# Redesigning a minibinder for an Hpt domain, swap by swap

The target is an Hpt domain protein from Oleidesulfovibrio alaskensis; domains of this family relay phosphate groups in bacterial signalling. The binder is an 80-residue helical minibinder.

Target sequence: MSCIDYPRLRNKFGNEDTVRKILTIFMSDFDERLLRMSTMYSRDSRTELYRSAHALKGVAGTIYATGLQHCAASLEQAAMTQGAAESLLQKAWENLETEARCLRHEVSLFLS

Starting binder sequence: SERDDVLELAALLVTLAEAVARRARGRSPRIVRQAEALVERAHRVEAAVRAGEDPERSRRRLIEIKDQLLQLIDELERLQ

Co-folded model of the target and the binder:
């Protein structure tokens, strides 16, 4: 199962060259966002992490990245709940990192 | 639905225009200003659709925003 619904994205923009330009911009912005979120996670800044996960959930939805969207939603939930087990937060973060690696790899192949 | 499709396009254009503005920061103040204007315009279309504007009219407005955004992306790439 692909990380992005490329046919649906292509239908919005009409051609593959446009989709390539869009994904290039998106991935550059996503890498910076993930770096900032990693810092929030390592500092146990749960309120900032919750807000960033919420924003990422919305952004992932806009490019039809369903797996990323689900990972962001799980992280949002884990970070939002006061007193949530550290293992729950850690698992949600690890799942997000795994999805991000898959997404980065898949999009790099699509762009090559 | 047509309304949902238009709202999805508006959200995508906001996401992309914000990314263009962030990447242009420190490189081209003009591209930053133009991308930020596109963000605001896309938000206005989104609000209009939620308030009941005809989705076809809204879609035409978003296509104009999309075309301008793609032009900014091309310009930003040439700065690299």
């Amino acid at each position: 199962m692909s990380c992005i619904d490329y046919p649906r994205l292509r239908n919005k923009f009409g051609n593959e060259d446009t989709v390539r330009k869009i994904l290039t911009i998106f991935m550059s912005d996503f890498d910076e966002r993930l770096l900032r979120m990693s810092t929030m996670y390592s500092r146990d800044s749960r309120t900032e992490l919750y807000r960033s996960a919420h924003a990422l959930k919305g952004v992932a939805g806009t490019i039809y990245a369903t797996g990323l969207q689900h990972c962001a939603a799980s992280l949002e939930q884990a970070a939002m709940t006061q007193g949530a087990a550290e293992s729950l937060l850690q698992k949600a973060w690890e799942n997000l990192e795994t999805e991000a690696r898959c997404l980065r790899h898949e999009v790099s192949l699509f762009l090559s | 639905s047509e309304r949902d499709d238009v709202l999805e396009l508006a959200a995508l254009l906001v996401t992309l225009a914000e990314a263009v503005a962030r990447r242009a920061r420190g490189r081209s103040p003009r591209i930053v200003r133009q991308a930020e204007a596109l963000v605001e315009r896309a938000h206005r279309v989104e609000a209009a659709v939620r308030a009941g504007e005809d989705p076809e009219r809204s879609r035409r407005r978003l296509i104009e925003i999309k075309d301008q955004l793609l032009q900014l992306i091309d310009e930003l790439e040439r700065l690299q």

Both the structures and the outcomes described here are computed at the binding interface, not measured.

The starting design lays two of its helices, 1 and 3, against the target. On helix 1, binder Leu12 and Leu13 pack on target Phe13, Leu16 on target Ile22, and Thr15 on target Val59. Charge frames this greasy strip: binder Glu8 forms a salt bridge with target Arg8, and binder Arg22 with target Asp29. On helix 3, Lys66, Leu70 and Ile73 pack on target Phe13, Thr18 and Ile25, while Asp74 pairs with target Lys21.

Each variant below is compared with the reference, the best design so far. A variant that beats it becomes the new reference; otherwise the reference stays as it is.

## Ala11Ile + Leu12Ile + Ala19Gln + Arg78Lys

Problem: What do three swaps on helix 1 and one near the end of helix 3 do together?

Solution: The combination is predicted to be damaging. Ile12 still packs on target Phe13 and Thr62 and adds Lys12, but Gln19 has only marginal contacts where Ala19 packed on target Asp29. Thr15 also loses its hydrogen bond to target Thr62. Neither residue 11 nor residue 78 has a firm contact afterwards, and the four effects cannot be separated.

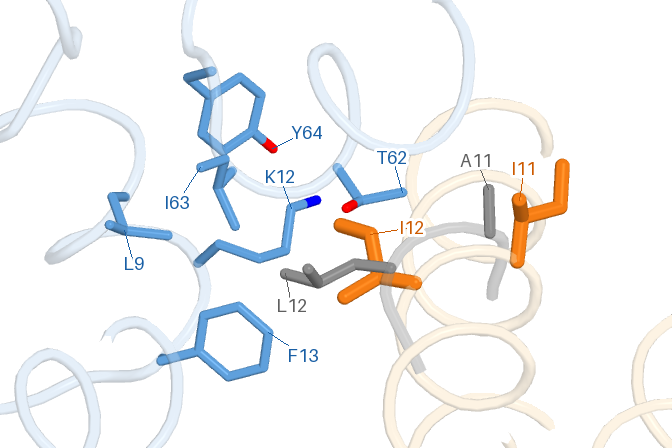
Close-up of Leu12Ile and Ala11Ile, with the old side chains gray, the new ones orange and target residues Leu9, Lys12, Phe13, Thr62, Ile63 and Tyr64 blue. Dashes in these pictures mark polar contacts in a single prediction; the text counts only contacts that most of the models share.

## Ala19Tyr

Problem: Can helix 1 carry a large aromatic at position 19 in place of a small alanine?

Solution: The predicted effect is strongly negative. Ala19 packs on target Asp29, whereas the Tyr19 variant has no reliably modelled placement, so its new contacts cannot be read. The likely reason is size: tyrosine is far bulkier than the alanine it replaces.

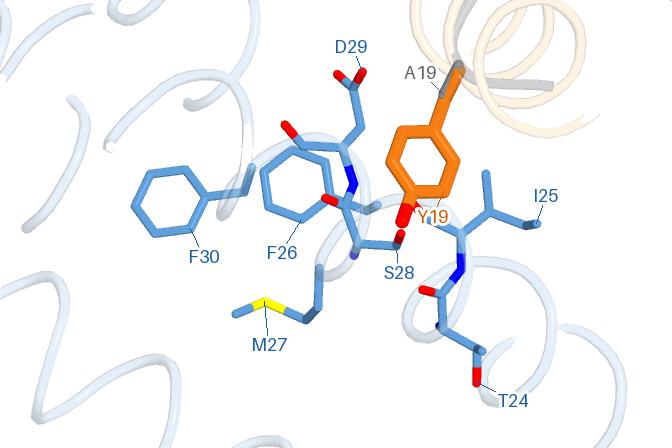
Close-up of Ala19Tyr, laid onto the earlier design's pose, with target residues Thr24, Ile25, Phe26, Met27, Ser28, Asp29 and Phe30.

## Leu9Ala + Leu12Met + Leu16Lys + Ala19Phe

Problem: What follows when four helix 1 positions change at once, one of them from leucine to a charged lysine?

Solution: This variant underperforms the reference in silico by a wide margin. In the reference, Leu12 packs on target Phe13 and Thr62, and Leu16 on target Ile22. The model finds no dependable pose for the replacement. A charge at 16, amid hydrophobic contacts, may contribute, but no single swap can be blamed.

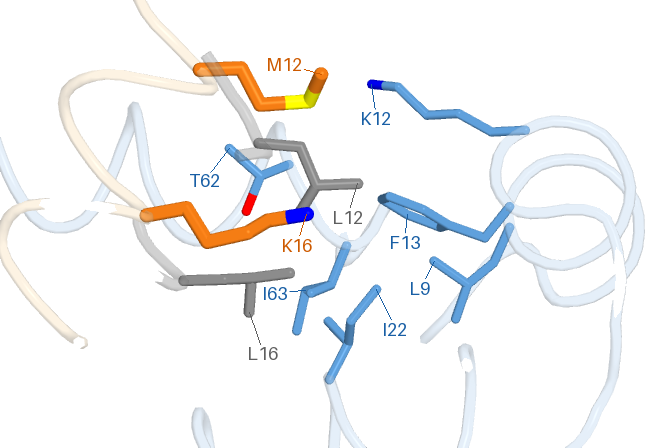
Close-up of Leu12Met and Leu16Lys, with target residues Leu9, Lys12, Phe13, Ile22, Thr62 and Ile63.

## Ala11Leu + Lys66Glu + Leu70Lys + Glu77Asp

Problem: How does the interface respond when helix 3 has a charge reversed at 66 and a charge introduced at 70, alongside milder swaps at 11 and 77?

Solution: The combination is predicted to be severely damaging. Lys66 packs on target Phe13 and Leu70 on target Thr18 before the change; afterwards the binding pose is too uncertain to interpret. Replacing hydrophobic Leu70 with a charged residue is a plausible contributor, though the swaps are not isolated.

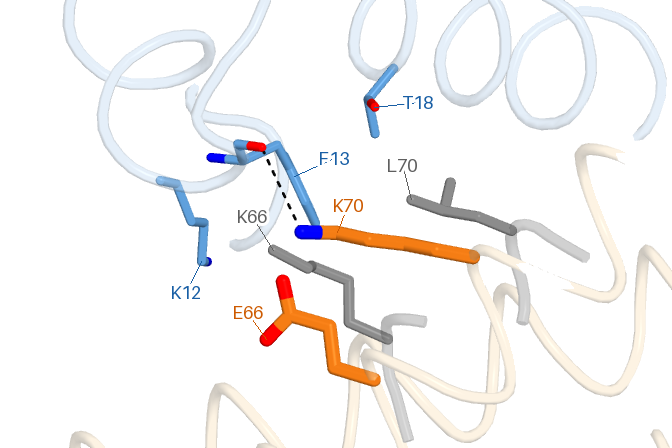
Close-up of Leu70Lys and Lys66Glu, with target residues Lys12, Phe13 and Thr18.

## Arg22Met

Problem: Does position 22 on helix 1 need its positive charge, or will a long, neutral methionine serve?

Solution: Methionine is predicted to be much worse. Arg22 forms a salt bridge with target Asp29, despite sitting near the like-charged target Arg33. Met22 has no lasting target contact. Neighbors gain some packing, including Leu16 on target Ile25, but this does not rescue the variant. The lost charge pairing probably matters most.

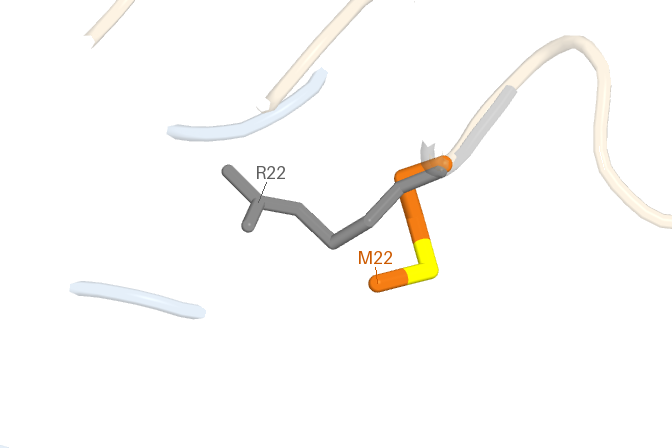
Close-up of Arg22Met, with the old binder laid onto the new pose and no target residue close enough to be drawn.

## Leu70Asn

Problem: What if Leu70 on helix 3 becomes asparagine, polar and somewhat similar in size?

Solution: The swap underperforms in silico, and heavily. Leu70 packs on target Thr18, while the asparagine variant yields no trustworthy pose. An inference from polarity is that asparagine cannot replace leucine's hydrophobic surface.

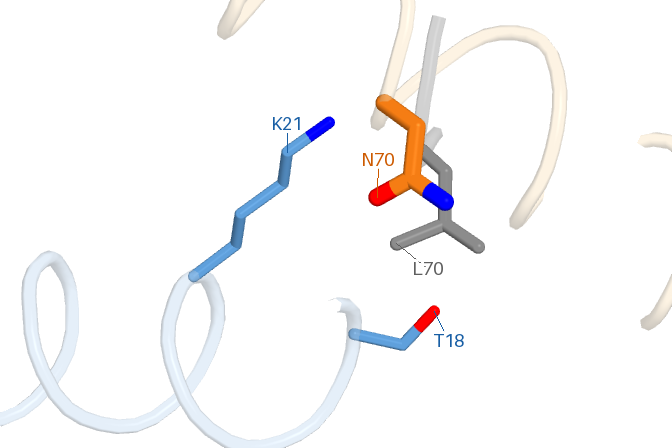
Close-up of Leu70Asn, with target residues Thr18 and Lys21.

## Glu8Pro + Leu9Met + Leu12Val + Leu76Asn

Problem: Can helix 1 take a proline at position 8, together with swaps at 9, 12 and 76?

Solution: The predicted effect is strongly negative. The reference has a salt bridge from Glu8 to target Arg8 and packing from Leu12 on target Phe13 and Thr62. The variant's placement is unresolved. Proline removes the acidic charge and tends to disrupt helices, a likely but unisolated cause.

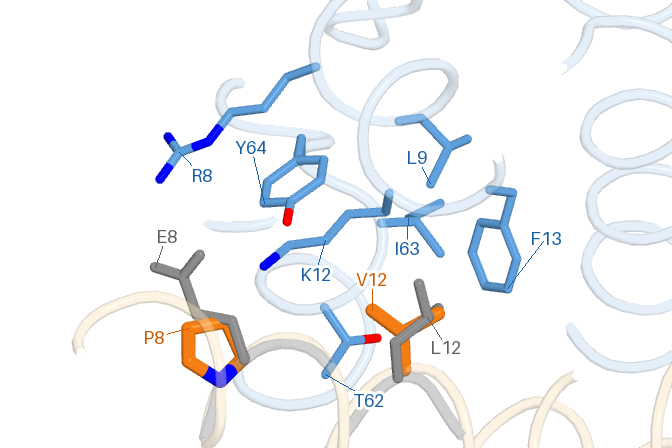
Close-up of Leu12Val and Glu8Pro, laid onto the earlier design's pose, with target residues Arg8, Leu9, Lys12, Phe13, Thr62, Ile63 and Tyr64.

## Lys66Tyr

Problem: Would an aromatic at position 66 on helix 3 suit the target better than lysine?

Solution: Tyrosine is predicted to be highly damaging here. Lys66 packs on target Phe13, and although an aromatic partner might seem natural for that residue, the model gives no secure pose. Loss of the positive charge is one possible reason; the contacts cannot confirm it.

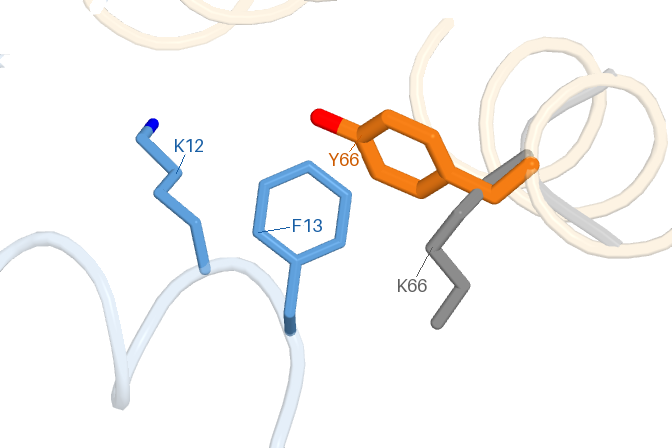
Close-up of Lys66Tyr, laid onto the earlier design's pose, with target residues Lys12 and Phe13.

## Asp74Lys

Problem: What happens when the charge at position 74 on helix 3 is reversed?

Solution: The reversal is predicted to be damaging. Asp74 forms a salt bridge with target Lys21; Lys74 keeps only a marginal contact with it. Two positive side chains would be expected to repel rather than pair.

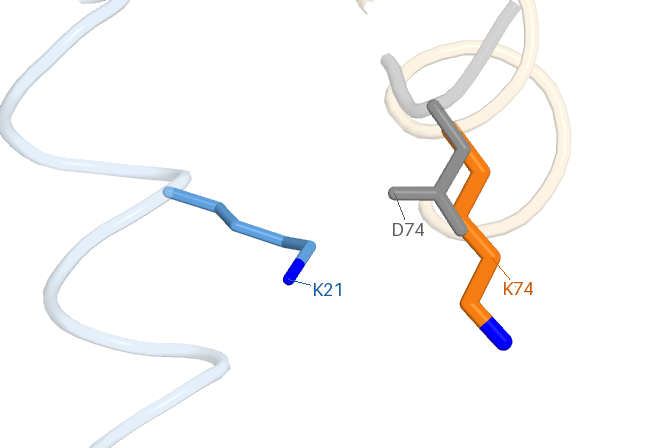
Close-up of Asp74Lys, with target residue Lys21.

## Glu8Asp

Problem: Is a shorter acid at position 8 on helix 1 as good as glutamate?

Solution: The swap is predicted to be tolerated, ranking about level with the reference, but it is not carried forward. Asp8 loses the salt bridge with target Arg8, and Leu13 and Thr15 lose contacts with target Phe13 and Thr62. The contacts do not explain why so little changes overall.

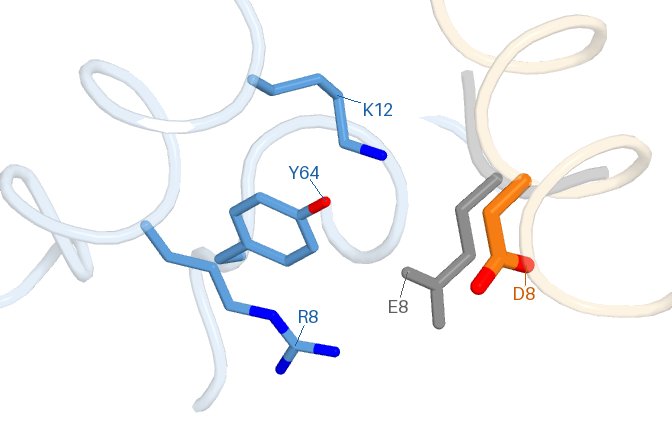
Close-up of Glu8Asp, with target residues Arg8, Lys12 and Tyr64.

## Leu12Ser

Problem: What does a small, polar serine do in place of Leu12 on helix 1?

Solution: Serine outperforms leucine in silico, and Ser12 enters the reference. Leu12 packs on target Phe13 and Thr62; Ser12 instead packs on target Lys12 and hydrogen-bonds to it. Lys66 also gains a hydrogen bond to the backbone of target Phe13. Serine's ability to hydrogen-bond with a charged neighbor plausibly outweighs the lost greasy contact.

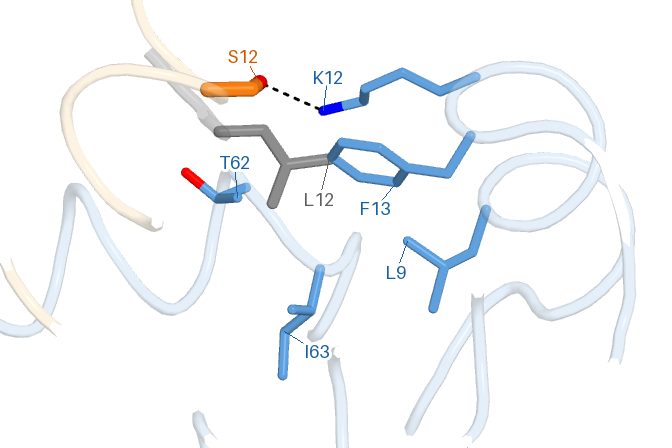
Close-up of Leu12Ser, with target residues Leu9, Lys12, Phe13, Thr62 and Ile63.

## Ser12Val

Problem: Now that position 12 holds serine, how does a compact hydrophobic valine compare?

Solution: Valine is predicted to be far worse. Val12 regains packing on target Phe13 and Thr62, and Glu8 pairs with target Arg8, yet the hydrogen bonds from Ser12 to target Lys12 and from Lys66 to the backbone of target Phe13 both disappear. Valine's side chain cannot hydrogen-bond, which fits the result.

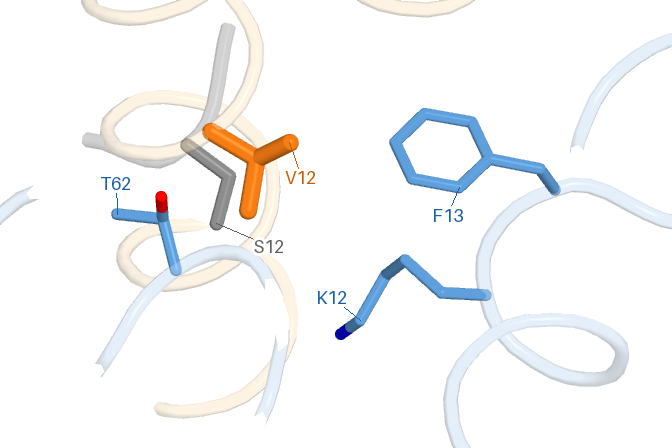
Close-up of Ser12Val, with target residues Lys12, Phe13 and Thr62.

## Leu16Tyr

Problem: Can the hydrophobic Leu16, midway along helix 1, give way to a larger aromatic with a hydroxyl?

Solution: The predicted effect is positive, and Tyr16 joins Ser12 in the reference. Leu16 packs on target Ile22; Tyr16 keeps that contact, adds target Phe26 and Thr62, and hydrogen-bonds to Thr62. Tyrosine probably suits this spot because it offers both an aromatic face and a polar group.

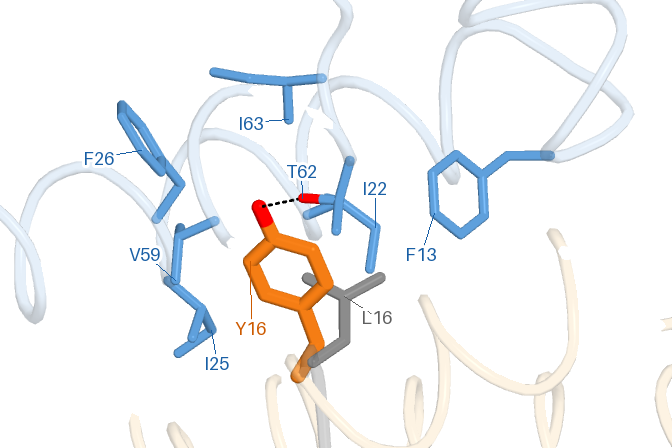
Close-up of Leu16Tyr, with target residues Phe13, Ile22, Ile25, Phe26, Val59, Thr62 and Ile63.

## Arg22Ala

Problem: With Ser12 and Tyr16 in place, can Arg22 shrink to alanine?

Solution: Alanine is predicted to be severely damaging. It cannot form the salt bridge that Arg22 makes with target Asp29, and no dependable pose emerges. Removing the nearby like charge to target Arg33 brings no visible compensation.

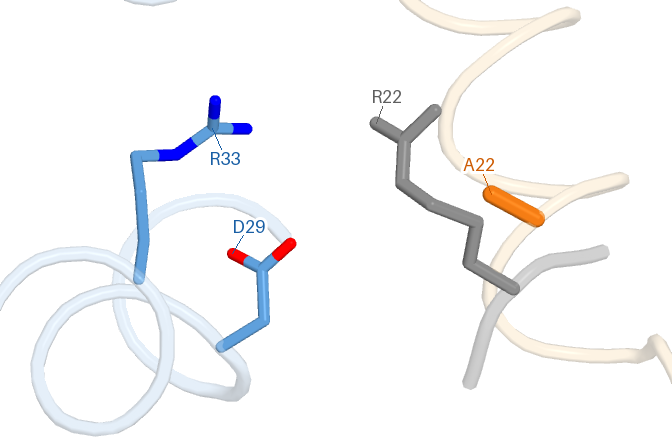
Close-up of Arg22Ala, with target residues Asp29 and Arg33.

## Arg22Ile + Leu69Met + Leu70Phe + Leu76Phe

Problem: What if position 22 turns hydrophobic while helix 3 receives methionine and two phenylalanines?

Solution: The variant falls far below the reference in silico. Arg22's salt bridge with target Asp29 is no longer possible, and Leu70's packing on target Thr18 and Lys21 cannot be traced in an unsettled pose. The lost charge is a reasonable suspect, but the helix 3 swaps may contribute.

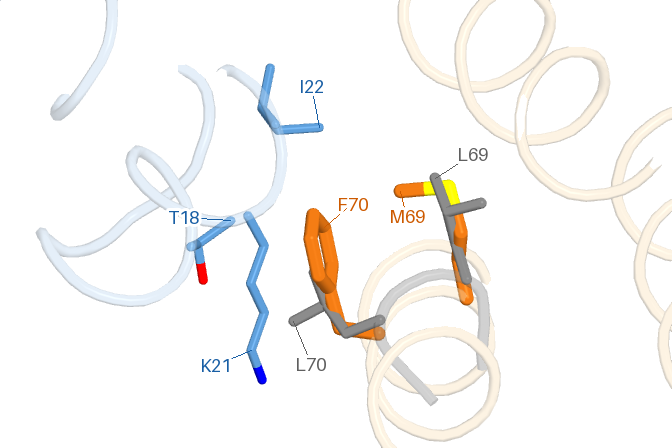
Close-up of Leu70Phe and Leu69Met, with target residues Thr18, Lys21 and Ile22.

## Glu8Phe + Thr15Ala + Lys66Ile + Ile73Phe

Problem: How does the binder fare when positions 8, 66 and 73 are all given hydrophobic side chains and Thr15 is trimmed to alanine?

Solution: The combination is predicted to be strongly damaging, and the pose shifts. Glu8 has a salt bridge with target Lys12 and a hydrogen bond to target Tyr64; Phe8 packs on target Gly61 and Thr62 instead. Ser12 and Lys66 lose their hydrogen bonds. Phenylalanine cannot replace an acid's charge pairing, though the swaps remain entangled.

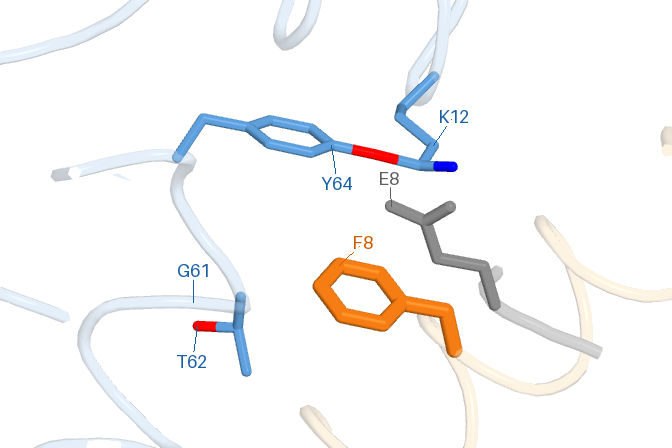
Close-up of Glu8Phe, with target residues Lys12, Gly61, Thr62 and Tyr64.

## Ala19Ile + Arg23Lys + Glu56Arg + Leu76Val

Problem: What do a larger aliphatic at 19, a conservative swap at 23 and two helix 3 changes do together?

Solution: The combination is predicted to be advantageous, and all four swaps enter the reference. Ile19 keeps Ala19's packing on target Asp29 and adds Ile25. Lys23 retains the hydrogen bond to target Ser28 and the salt bridge with Glu32 while gaining packing. Position 56 has no steady contact, and position 76 only grazes target Ile25. Added hydrophobic surface at 19 may help, but no swap is isolated.

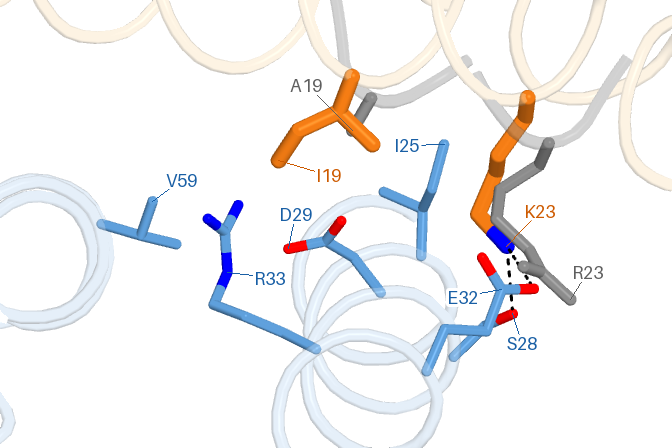
Close-up of Arg23Lys and Ala19Ile, with target residues Ile25, Ser28, Asp29, Glu32, Arg33 and Val59.

## Glu8Asn + Ser12Phe + Tyr16Lys + Lys66Tyr

Problem: Can four polar or aromatic contact positions be exchanged for different chemistry in one step?

Solution: This variant is predicted to be far worse, so the reference stands. Its side chains at these positions make hydrogen bonds to target Lys12, Thr62, Tyr64 and the backbone of Phe13, and the model no longer places the binder reliably. Charge, size and polarity all change, so the cause cannot be assigned.

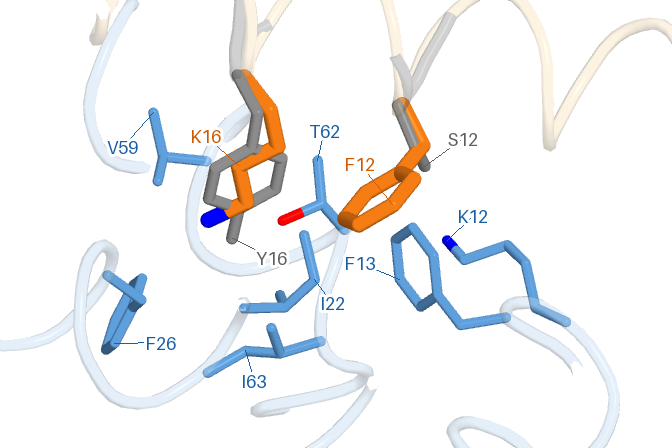
Close-up of Tyr16Lys and Ser12Phe, laid onto the earlier design's pose, with target residues Lys12, Phe13, Ile22, Phe26, Val59, Thr62 and Ile63.

## The final design

The best design carries Leu12Ser + Leu16Tyr + Ala19Ile + Arg23Lys + Glu56Arg + Leu76Val, and is predicted to be far better than the starting design.

Final binder sequence: SERDDVLELAASLVTYAEIVARKARGRSPRIVRQAEALVERAHRVEAAVRAGEDPRRSRRRLIEIKDQLLQLIDEVERLQ

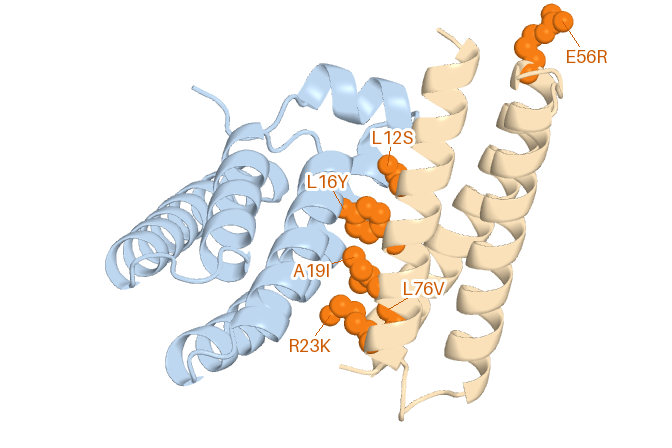
The whole final complex, with the target pale blue, the binder pale orange and the side chains that differ from the start shown as orange spheres.

## What this target wants from a binder

The predictions favor a helix 1 that mixes polar and hydrophobic contacts. Position 12 favors a small hydrogen-bonding residue facing target Lys12: serine beats leucine, and valine on its own undoes the gain. Position 16 favors tyrosine, which reaches target Ile22, Phe26 and Thr62; lysine appears there only in failing combinations. Position 19 seems to accept isoleucine, though only as part of a group, while tyrosine alone is strongly disfavored.

Charge should match the target. Arg22 is best kept for target Asp29, since both methionine and alanine fail alone. Lys23 works within a successful group, facing target Glu32. An acid suits position 8, where aspartate is about as good as glutamate; the other replacements fail only in company. Asp74 should stay acidic opposite target Lys21.

On helix 3, Lys66 is worth keeping near target Phe13, as tyrosine alone is heavily penalized. Leu70 should stay hydrophobic against target Thr18, because asparagine fails by itself; phenylalanine's failure there is not isolated. Ile73 packs on target Ile25, and its only replacement was tested in a mixed group.

Above all, the predictions warn against discarding charge pairs, placing polar groups on greasy contacts, or assuming that more hydrophobic packing always helps.